Researcher: The target is a bacterial putative addiction module antidote protein: MAIKTKPFDIAEHLNTPEDIREFLKEAADTGDEVDFIHALNTAARAKGMSEVAREAGVTRASLYKSLADGGNPNFTTVSKVAKALGCKLSVA

The starting binder is a nanobody: QLQLVESGGGLVQAGGSLRLSCTASGSTKAMGWFRQGPGKEREFVAYISRTGRRIYYADSVKGRFTISRDNAKNTLYLQMNSLKSEDTAVYYCAAITGSRYDFDVWGKGTRVTVSS

A model of the two together, with the target as the first chain:
């Protein structure tokens, strides 16, 4: 396909803490943990990777690695990142 | 593999309304509508999450277009009201099916022409 395309990036549409919370909730509802890790990456880019790393108490490099494609963060990291994004993980 | 088939395009006068449909051959995650006007880049129109709880619109269509989905029928809709000549475009249905948040399946498009 040779059609010119403006990139679509969902992070550009996550403009408020409420946007981020609902986005992550939708991703969590799929039950696919790889989807959720990618959603955390997207939300972190929307808020700011450096800010999220600081609030989560991890280095920026560690955050990038944990949330990259193929990353496998431990639950503590996932919980801290979700909290930095304004969310709380729970069992419903 | 997954296929998206758009329908409902046509010729309509400015100020009119048109409803586009897109039938998916199986389940999807998020879906969206994109459009490409003559000589322009394909641009985002509207996004709807898998459950319908998250919906986003391009500023140019906000308040005039409504995206919705019926997951039981694997069908995506775009209600277009108050159409303008600048809405003339080929409209594409798109879906997210993989583990990334990229639209990875696209329909062939349906043409909408808005005459003044």
């Amino acid at each position: 396909m040779a059609i010119k395309t403006k990139p679509f990036d969902i992070a550009e549409h996550l403009n408020t803490p409420e946007d981020i919370r609902e986005f992550l909730k939708e991703a969590a509802d799929t039950g696919d943990e790889v989807d959720f890790i990618h959603a955390l990456n997207t939300a972190a880019r929307a808020k700011g990777m450096s800010e999220v790393a600081r609030e989560a108490g991890v280095t920026r490099a560690s955050l990038y690695k944990s949330l990259a494609d193929g990353g496998n963060p431990n639950f503590t990291t996932v919980s801290k990142v979700a909290k930095a994004l304004g969310c709380k993980l729970s069992v419903a | 593999q997954l296929q998206l088939v758009e329908s409902g395009g046509g010729l309509v006068q400015a100020g009119g309304s048109l409803r586009l449909s897109c039938t998916a051959s199986g389940s999807t995650k998020a879906m969206g509508w994109f459009r490409q006007g003559p000589g322009k880049e394909r641009e985002f129109v509207a996004y709807i999450s898998r459950t319908g709880r998250r919906i986003y619109y391009a500023d140019s269509v906000k308040g005039r277009f409504t995206i919705s989905r019926d997951n039981a029928k694997n069908t995506l809709y775009l209600q277009m009201n108050s159409l303008k000549s600048e809405d003339t475009a080929v409209y594409y249905c798109a879906a997210i099916t993989g583990s990334r948040y990229d639209f990875d399946v696209w329909g062939k498009g349906t043409r909408v022409t808005v005459s003044s």

Where do they meet, numbering each chain sequentially rather than by an antibody scheme?

Modeller: The binder's Phe34, Phe44, Tyr47 and Phe103 gather around target Phe8, and its Arg42 pairs backbones with target Lys4 and Lys6. Binder residues 49 to 54 face the target's acidic Asp19, Glu22 and Glu26, while binder Tyr101 lies against target Phe23, His38 and Ala39. These structures and all the binding effects, however plausible, are computed rather than measured.

Researcher: Each step makes swaps in the template, the best binder so far. How do leucine in place of Tyr47, arginine in place of Ser49 and histidine in place of Arg50 look for binding?

Modeller: Poor; predicted binding deteriorates, and no reliable pose emerges. Losing Tyr47's packing against target Phe8 and Ile10, or Ser49's hydrogen bond to target Glu26, may contribute.

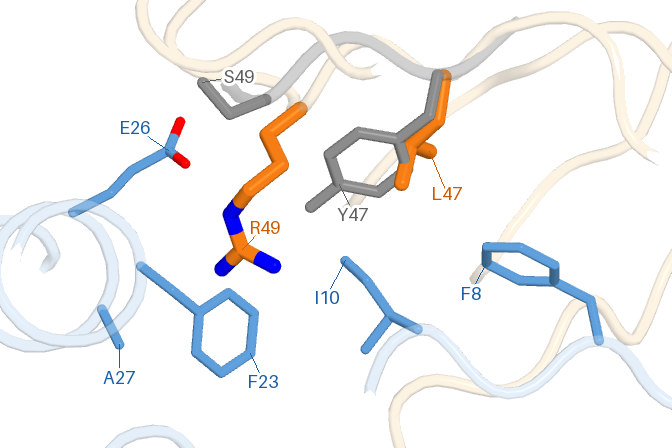
Arginine in place of Ser49 and leucine in place of Tyr47, with old side chains gray, new ones orange, and target residues including Phe8, Ile10 and Glu26 blue. Throughout, dashed lines are the polar contacts of just the one model drawn; a bond that most other predictions lack is treated as absent in the text.

Researcher: True or false: serine in place of Arg53, asparagine in place of Arg54 and isoleucine in place of Arg100 weaken binding.

Modeller: False; predicted binding barely shifts, so the template stays. Salt bridges to target Glu22 and Asp19 go, perhaps offset by Ser53 bonding to target Glu26 and Ile100 touching target His38 and Asp69.

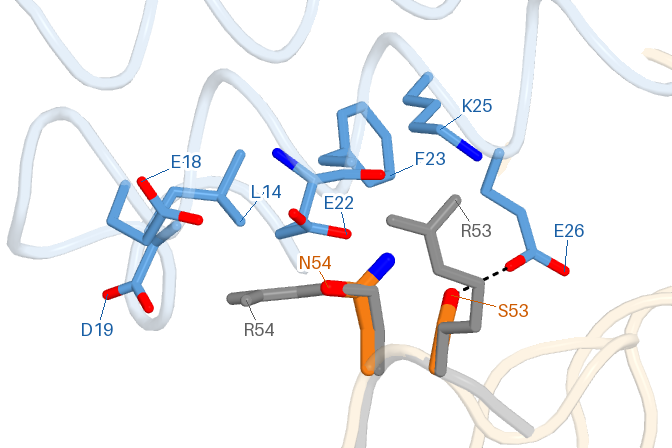
Asparagine in place of Arg54 and serine in place of Arg53, near target Asp19, Glu22 and Glu26.

Researcher: Should I expect tyrosine in place of Arg53, asparagine in place of Tyr56 and tyrosine in place of Phe103 to leave binding intact, or change it?

Modeller: Expect a change for the worse. The original residues meet target Glu22, Ile10, His13 and Phe8, but without a trustworthy new pose the cause is unclear.

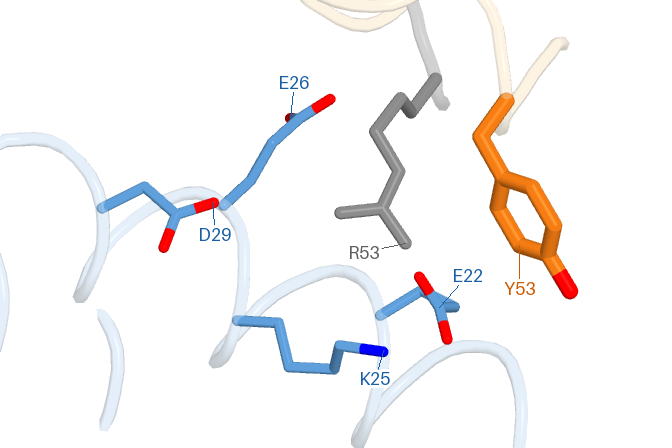
Tyrosine in place of Arg53, near target Glu22 and Lys25.

Researcher: Explain what histidine in place of Tyr47, arginine in place of Ser99 and aspartate in place of Tyr101 do.

Modeller: They leave modelled binding about unchanged and are not kept. His47 preserves the ring's contacts. Asp101 trades packing against target Phe23 and Ala39 for hydrogen bonds to target His38 and Thr42, which may compensate.

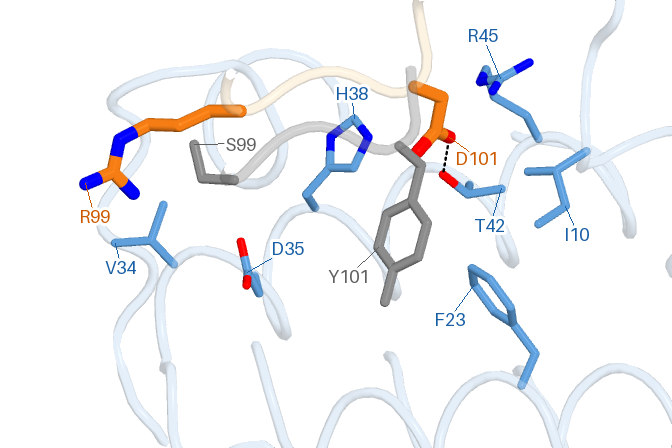
Aspartate in place of Tyr101 and arginine in place of Ser99, near target Val34, His38 and Thr42.

Researcher: How do glutamine in place of Arg53 and aspartate in place of Tyr56 look?

Modeller: Unremarkable, with predicted binding similar. The salt bridge to target Glu22 and the tyrosine's packing disappear, possibly balanced by hydrogen bonds from binder Asp56 and Arg54 to target His13.

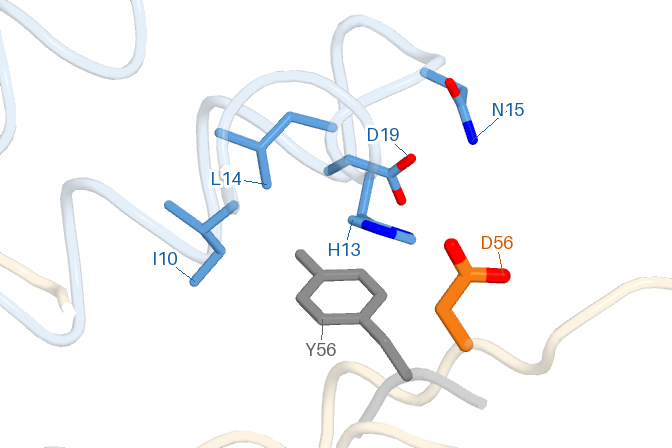
Aspartate in place of Tyr56, near target Ile10 and His13.

Researcher: True or false: glutamine in place of both Arg53 and Tyr56 makes a weaker binder.

Modeller: True, it is predicted to be weaker, with no dependable pose. Only position 56 differs from the previous step, so glutamine apparently cannot make up for the missing ring as aspartate does.

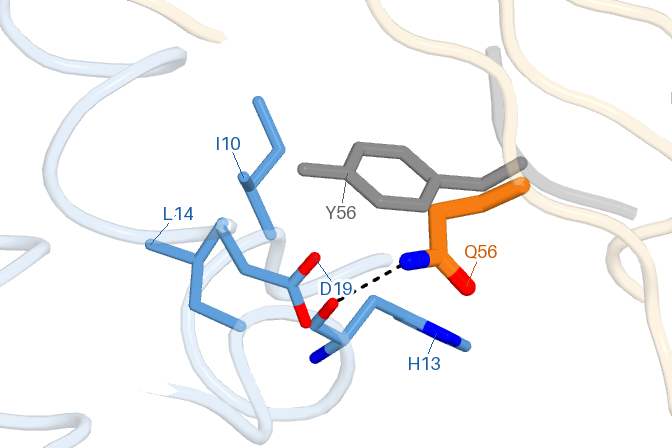
Glutamine in place of Tyr56, near target Ile10 and His13.

Researcher: Should I expect aspartate in place of Ser99 and lysine in place of Phe103 to change binding?

Modeller: Expect it to stay intact, though the pose moves. Asp99 bridges to target Arg45 and hydrogen-bonds to target Thr42. Lys103 leaves target Phe8, but binder Tyr101 moves there from target Phe23, perhaps filling in. The template stays.

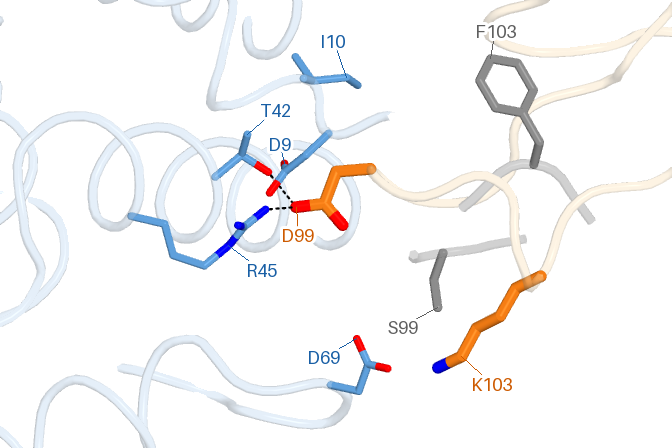
Aspartate in place of Ser99 and lysine in place of Phe103, with the old binder laid onto the new pose, near target Thr42, Arg45 and Asp69.

Researcher: Explain what leucine in place of Ser49, histidine in place of Tyr56 and asparagine in place of Tyr101 do.

Modeller: They impair predicted binding. A hydroxyl that bonds to target Glu26 and two packing tyrosines go at once, and the uncertain pose cannot separate their effects.

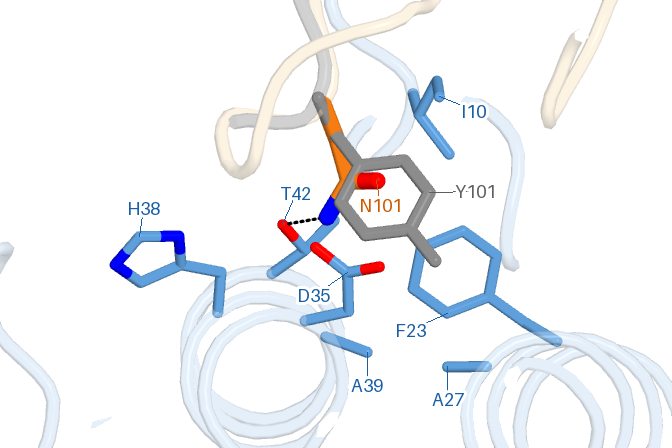
Asparagine in place of Tyr101, near target Phe23, His38 and Ala39.

Researcher: How do asparagine in place of Thr51 and valine in place of Tyr56 look?

Modeller: Neutral in the predictions, so the starting design remains the template. Asn51 keeps the backbone hydrogen bond to target Glu26. The smaller Val56 reaches target His13 but not Ile10, while binder Arg54 gains a bond to that histidine's backbone.

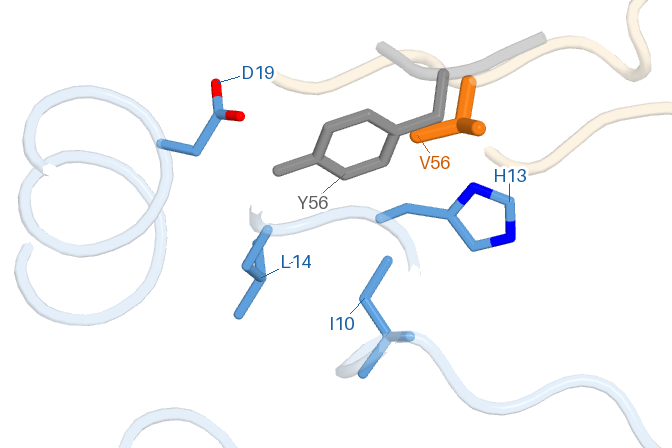
Valine in place of Tyr56, near target Ile10 and His13.

Researcher: True or false: isoleucine in place of Tyr47 and histidine in place of Ser99 weaken binding.

Modeller: False; computed binding hardly moves, and neither is kept. Ile47 holds target Phe8 but loses Ile10, and His99 exchanges a backbone hydrogen bond to target His38 for a bond to target Asp35.

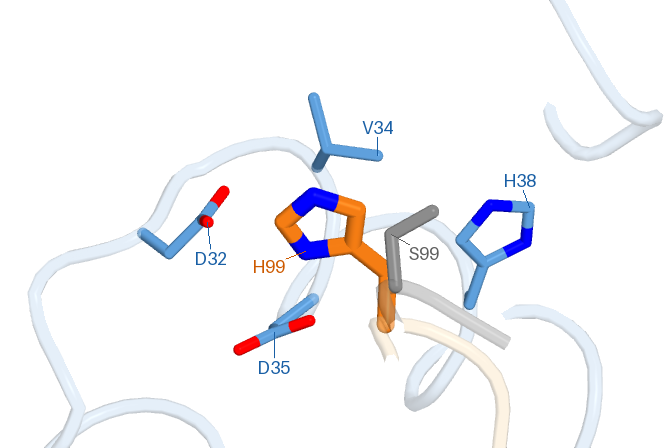
Histidine in place of Ser99, near target Val34, Asp35 and His38.

Researcher: Should I expect asparagine in place of Thr51 and methionine in place of Arg54 to leave binding intact, or change it?

Modeller: Expect a change for the better; this becomes the template. Met54 gives up the salt bridge to target Asp19 but reaches target Phe23, while Asn51 holds target Glu26 as threonine does. A nonpolar chain meeting an aromatic ring plausibly helps, though the methionine is not tested alone.

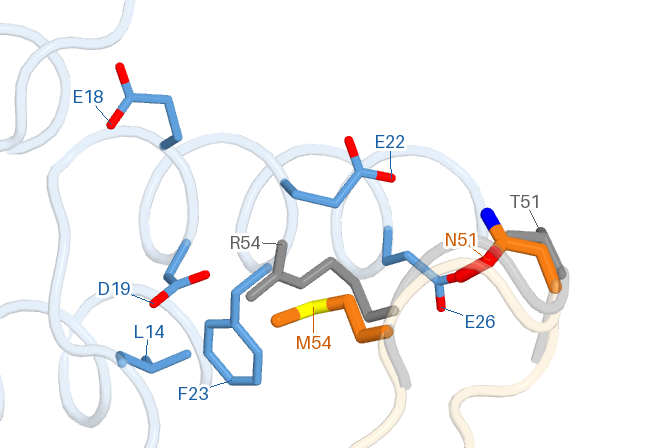
Methionine in place of Arg54 and asparagine in place of Thr51, near target Glu22, Phe23 and Glu26.

Researcher: Explain what arginine in place of Ser49, lysine in place of Tyr56 and asparagine in place of Tyr101 do.

Modeller: They impair modelled binding, despite new salt bridges from Arg49 to target Glu26 and Lys56 to target Asp19. Asn101 touches target Ile10 instead of Phe23, His38 and Ala39, so the charge pairs may not repay the lost aromatic packing.

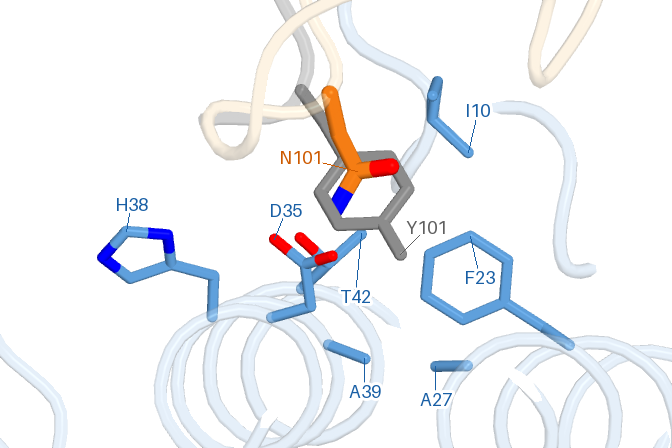
Asparagine in place of Tyr101, near target Ile10, Phe23 and His38.

Researcher: How do arginine in place of Tyr47 and aspartate in place of Asn51 look?

Modeller: Very poor; predicted binding deteriorates sharply, leaving no credible pose. Arginine would bring charge to the target's nonpolar Phe8 and Ile10, and aspartate could repel its Glu26. Either might be responsible.

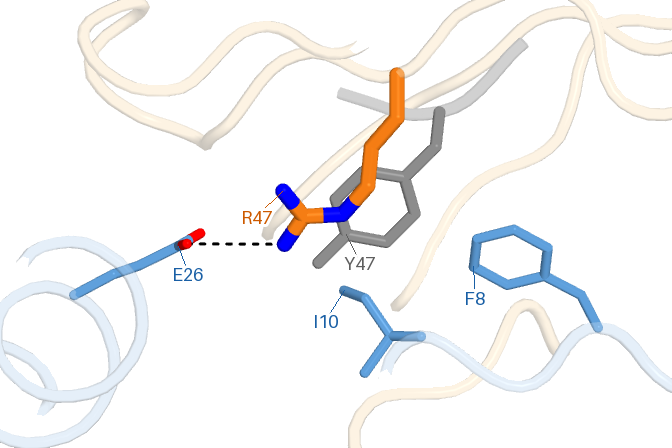
Arginine in place of Tyr47, near target Phe8 and Ile10.

Researcher: True or false: histidine in place of Tyr56 and glutamate in place of Arg100 make a weaker binder.

Modeller: True, as modelled. His56 keeps target His13 but loses Ile10, and Glu100 puts a like charge beside target Asp69, where the template's arginine forms a salt bridge. Both changes could cost something.

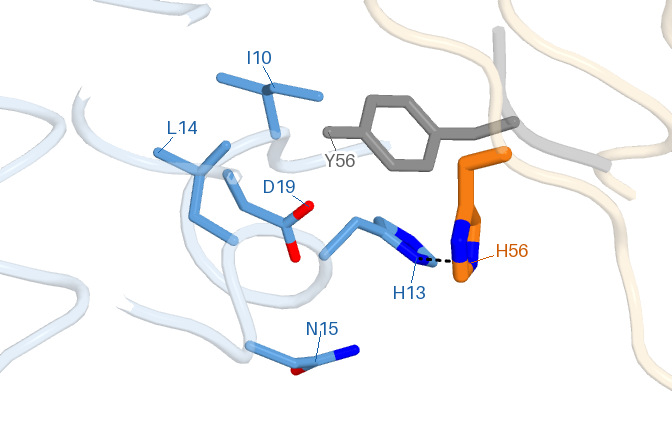
Histidine in place of Tyr56, near target Ile10 and His13.

Researcher: Should I expect leucine in place of Met54 and phenylalanine in place of Tyr101 to change binding?

Modeller: Expect a large change for the better, and both enter the template. Leu54 keeps target Glu22 and Phe23 and adds Asp19. Phe101 keeps the tyrosine's partners and adds target Ala27 and Asp35, and binder Ser99 now bonds to that aspartate. Without its hydroxyl the ring may settle more snugly, but the two swaps cannot be credited separately.

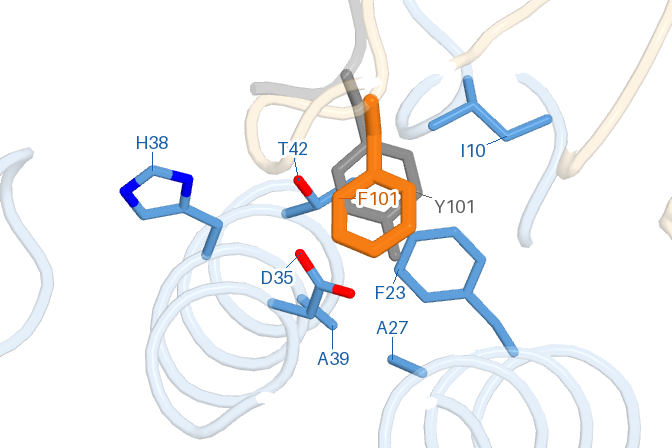
Phenylalanine in place of Tyr101, near target Phe23, Ala27, Asp35, His38 and Ala39.

Researcher: Explain what glycine in place of both Ala30 and Arg100 does.

Modeller: It impairs predicted binding. Gly100 trades the salt bridge to target Asp69 for a backbone bond to target His38, and binder Tyr56 and Ser99 lose hold of target Asp19 and Val34, respectively. Position 30 has no lasting target contact either way, though two glycines might loosen the binder's loops.

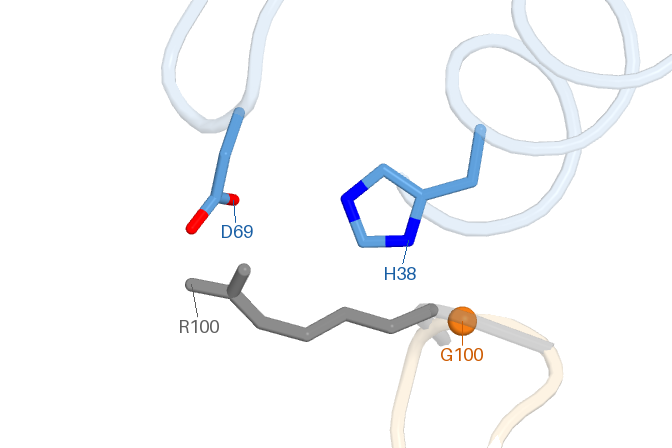
Glycine in place of Arg100, near target His38 and Asp69.

Researcher: How do serine in place of Asn51, threonine in place of Ile55 and glycine in place of Arg100 look?

Modeller: Promising: predicted binding improves, and all three are kept. Ser51 still hydrogen-bonds to target Glu26, Gly100's backbone bonds to target Asp35, and binder Glu43 gains a salt bridge to target Lys6. Position 55 makes no consistent contact before or after. Since Gly100 also appears in the previous, poorer step, the accompanying swaps seem to matter, but the contacts do not settle how.

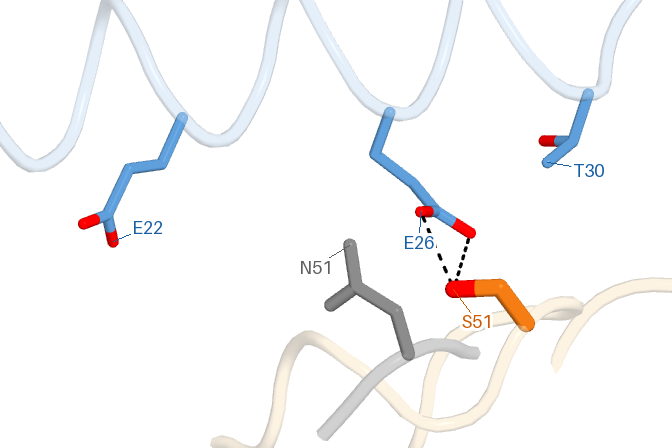
Serine in place of Asn51, near target Glu22, Glu26 and Thr30.

Researcher: Which design is best overall?

Modeller: This last one, predicted to bind far better than the start, with Ser51, Leu54, Thr55, Gly100 and Phe101: QLQLVESGGGLVQAGGSLRLSCTASGSTKAMGWFRQGPGKEREFVAYISRSGRLTYYADSVKGRFTISRDNAKNTLYLQMNSLKSEDTAVYYCAAITGSGFDFDVWGKGTRVTVSS

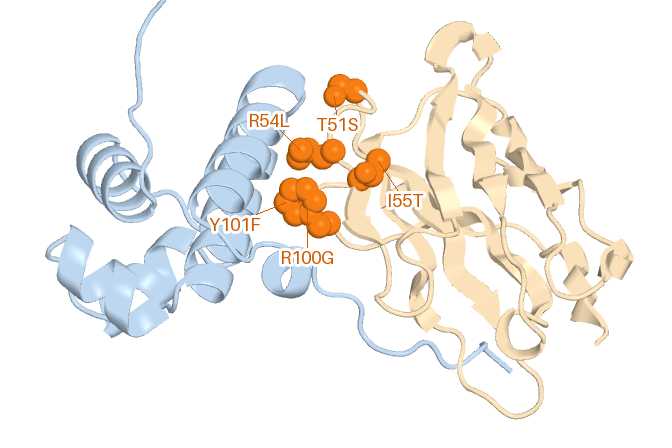
The final complex, with the target pale blue, the binder pale orange and side chains that differ from the start as orange spheres.

Researcher: What does this target want from a binder?

Modeller: The predictions favor nonpolar packing edged with hydrogen bonds. Binder aromatics at 34, 44, 47 and 103 surround target Phe8, beside the backbone pairing of binder Arg42. Leucine at 54 and phenylalanine at 101, together the largest predicted gain, both meet target Phe23, and tyrosine at 56 covers target Ile10, His13 and Leu14. Small, neutral polar side chains at 49 and 51 suit target Glu26.

The predictions disfavor designs with bulky residues at binder position 49, glutamine at 56, asparagine at 101, or arginine at 47 alongside aspartate at 51, although most of that evidence comes from combined swaps. Even on this acidic surface, they favor preserving close packing over adding salt bridges at its expense.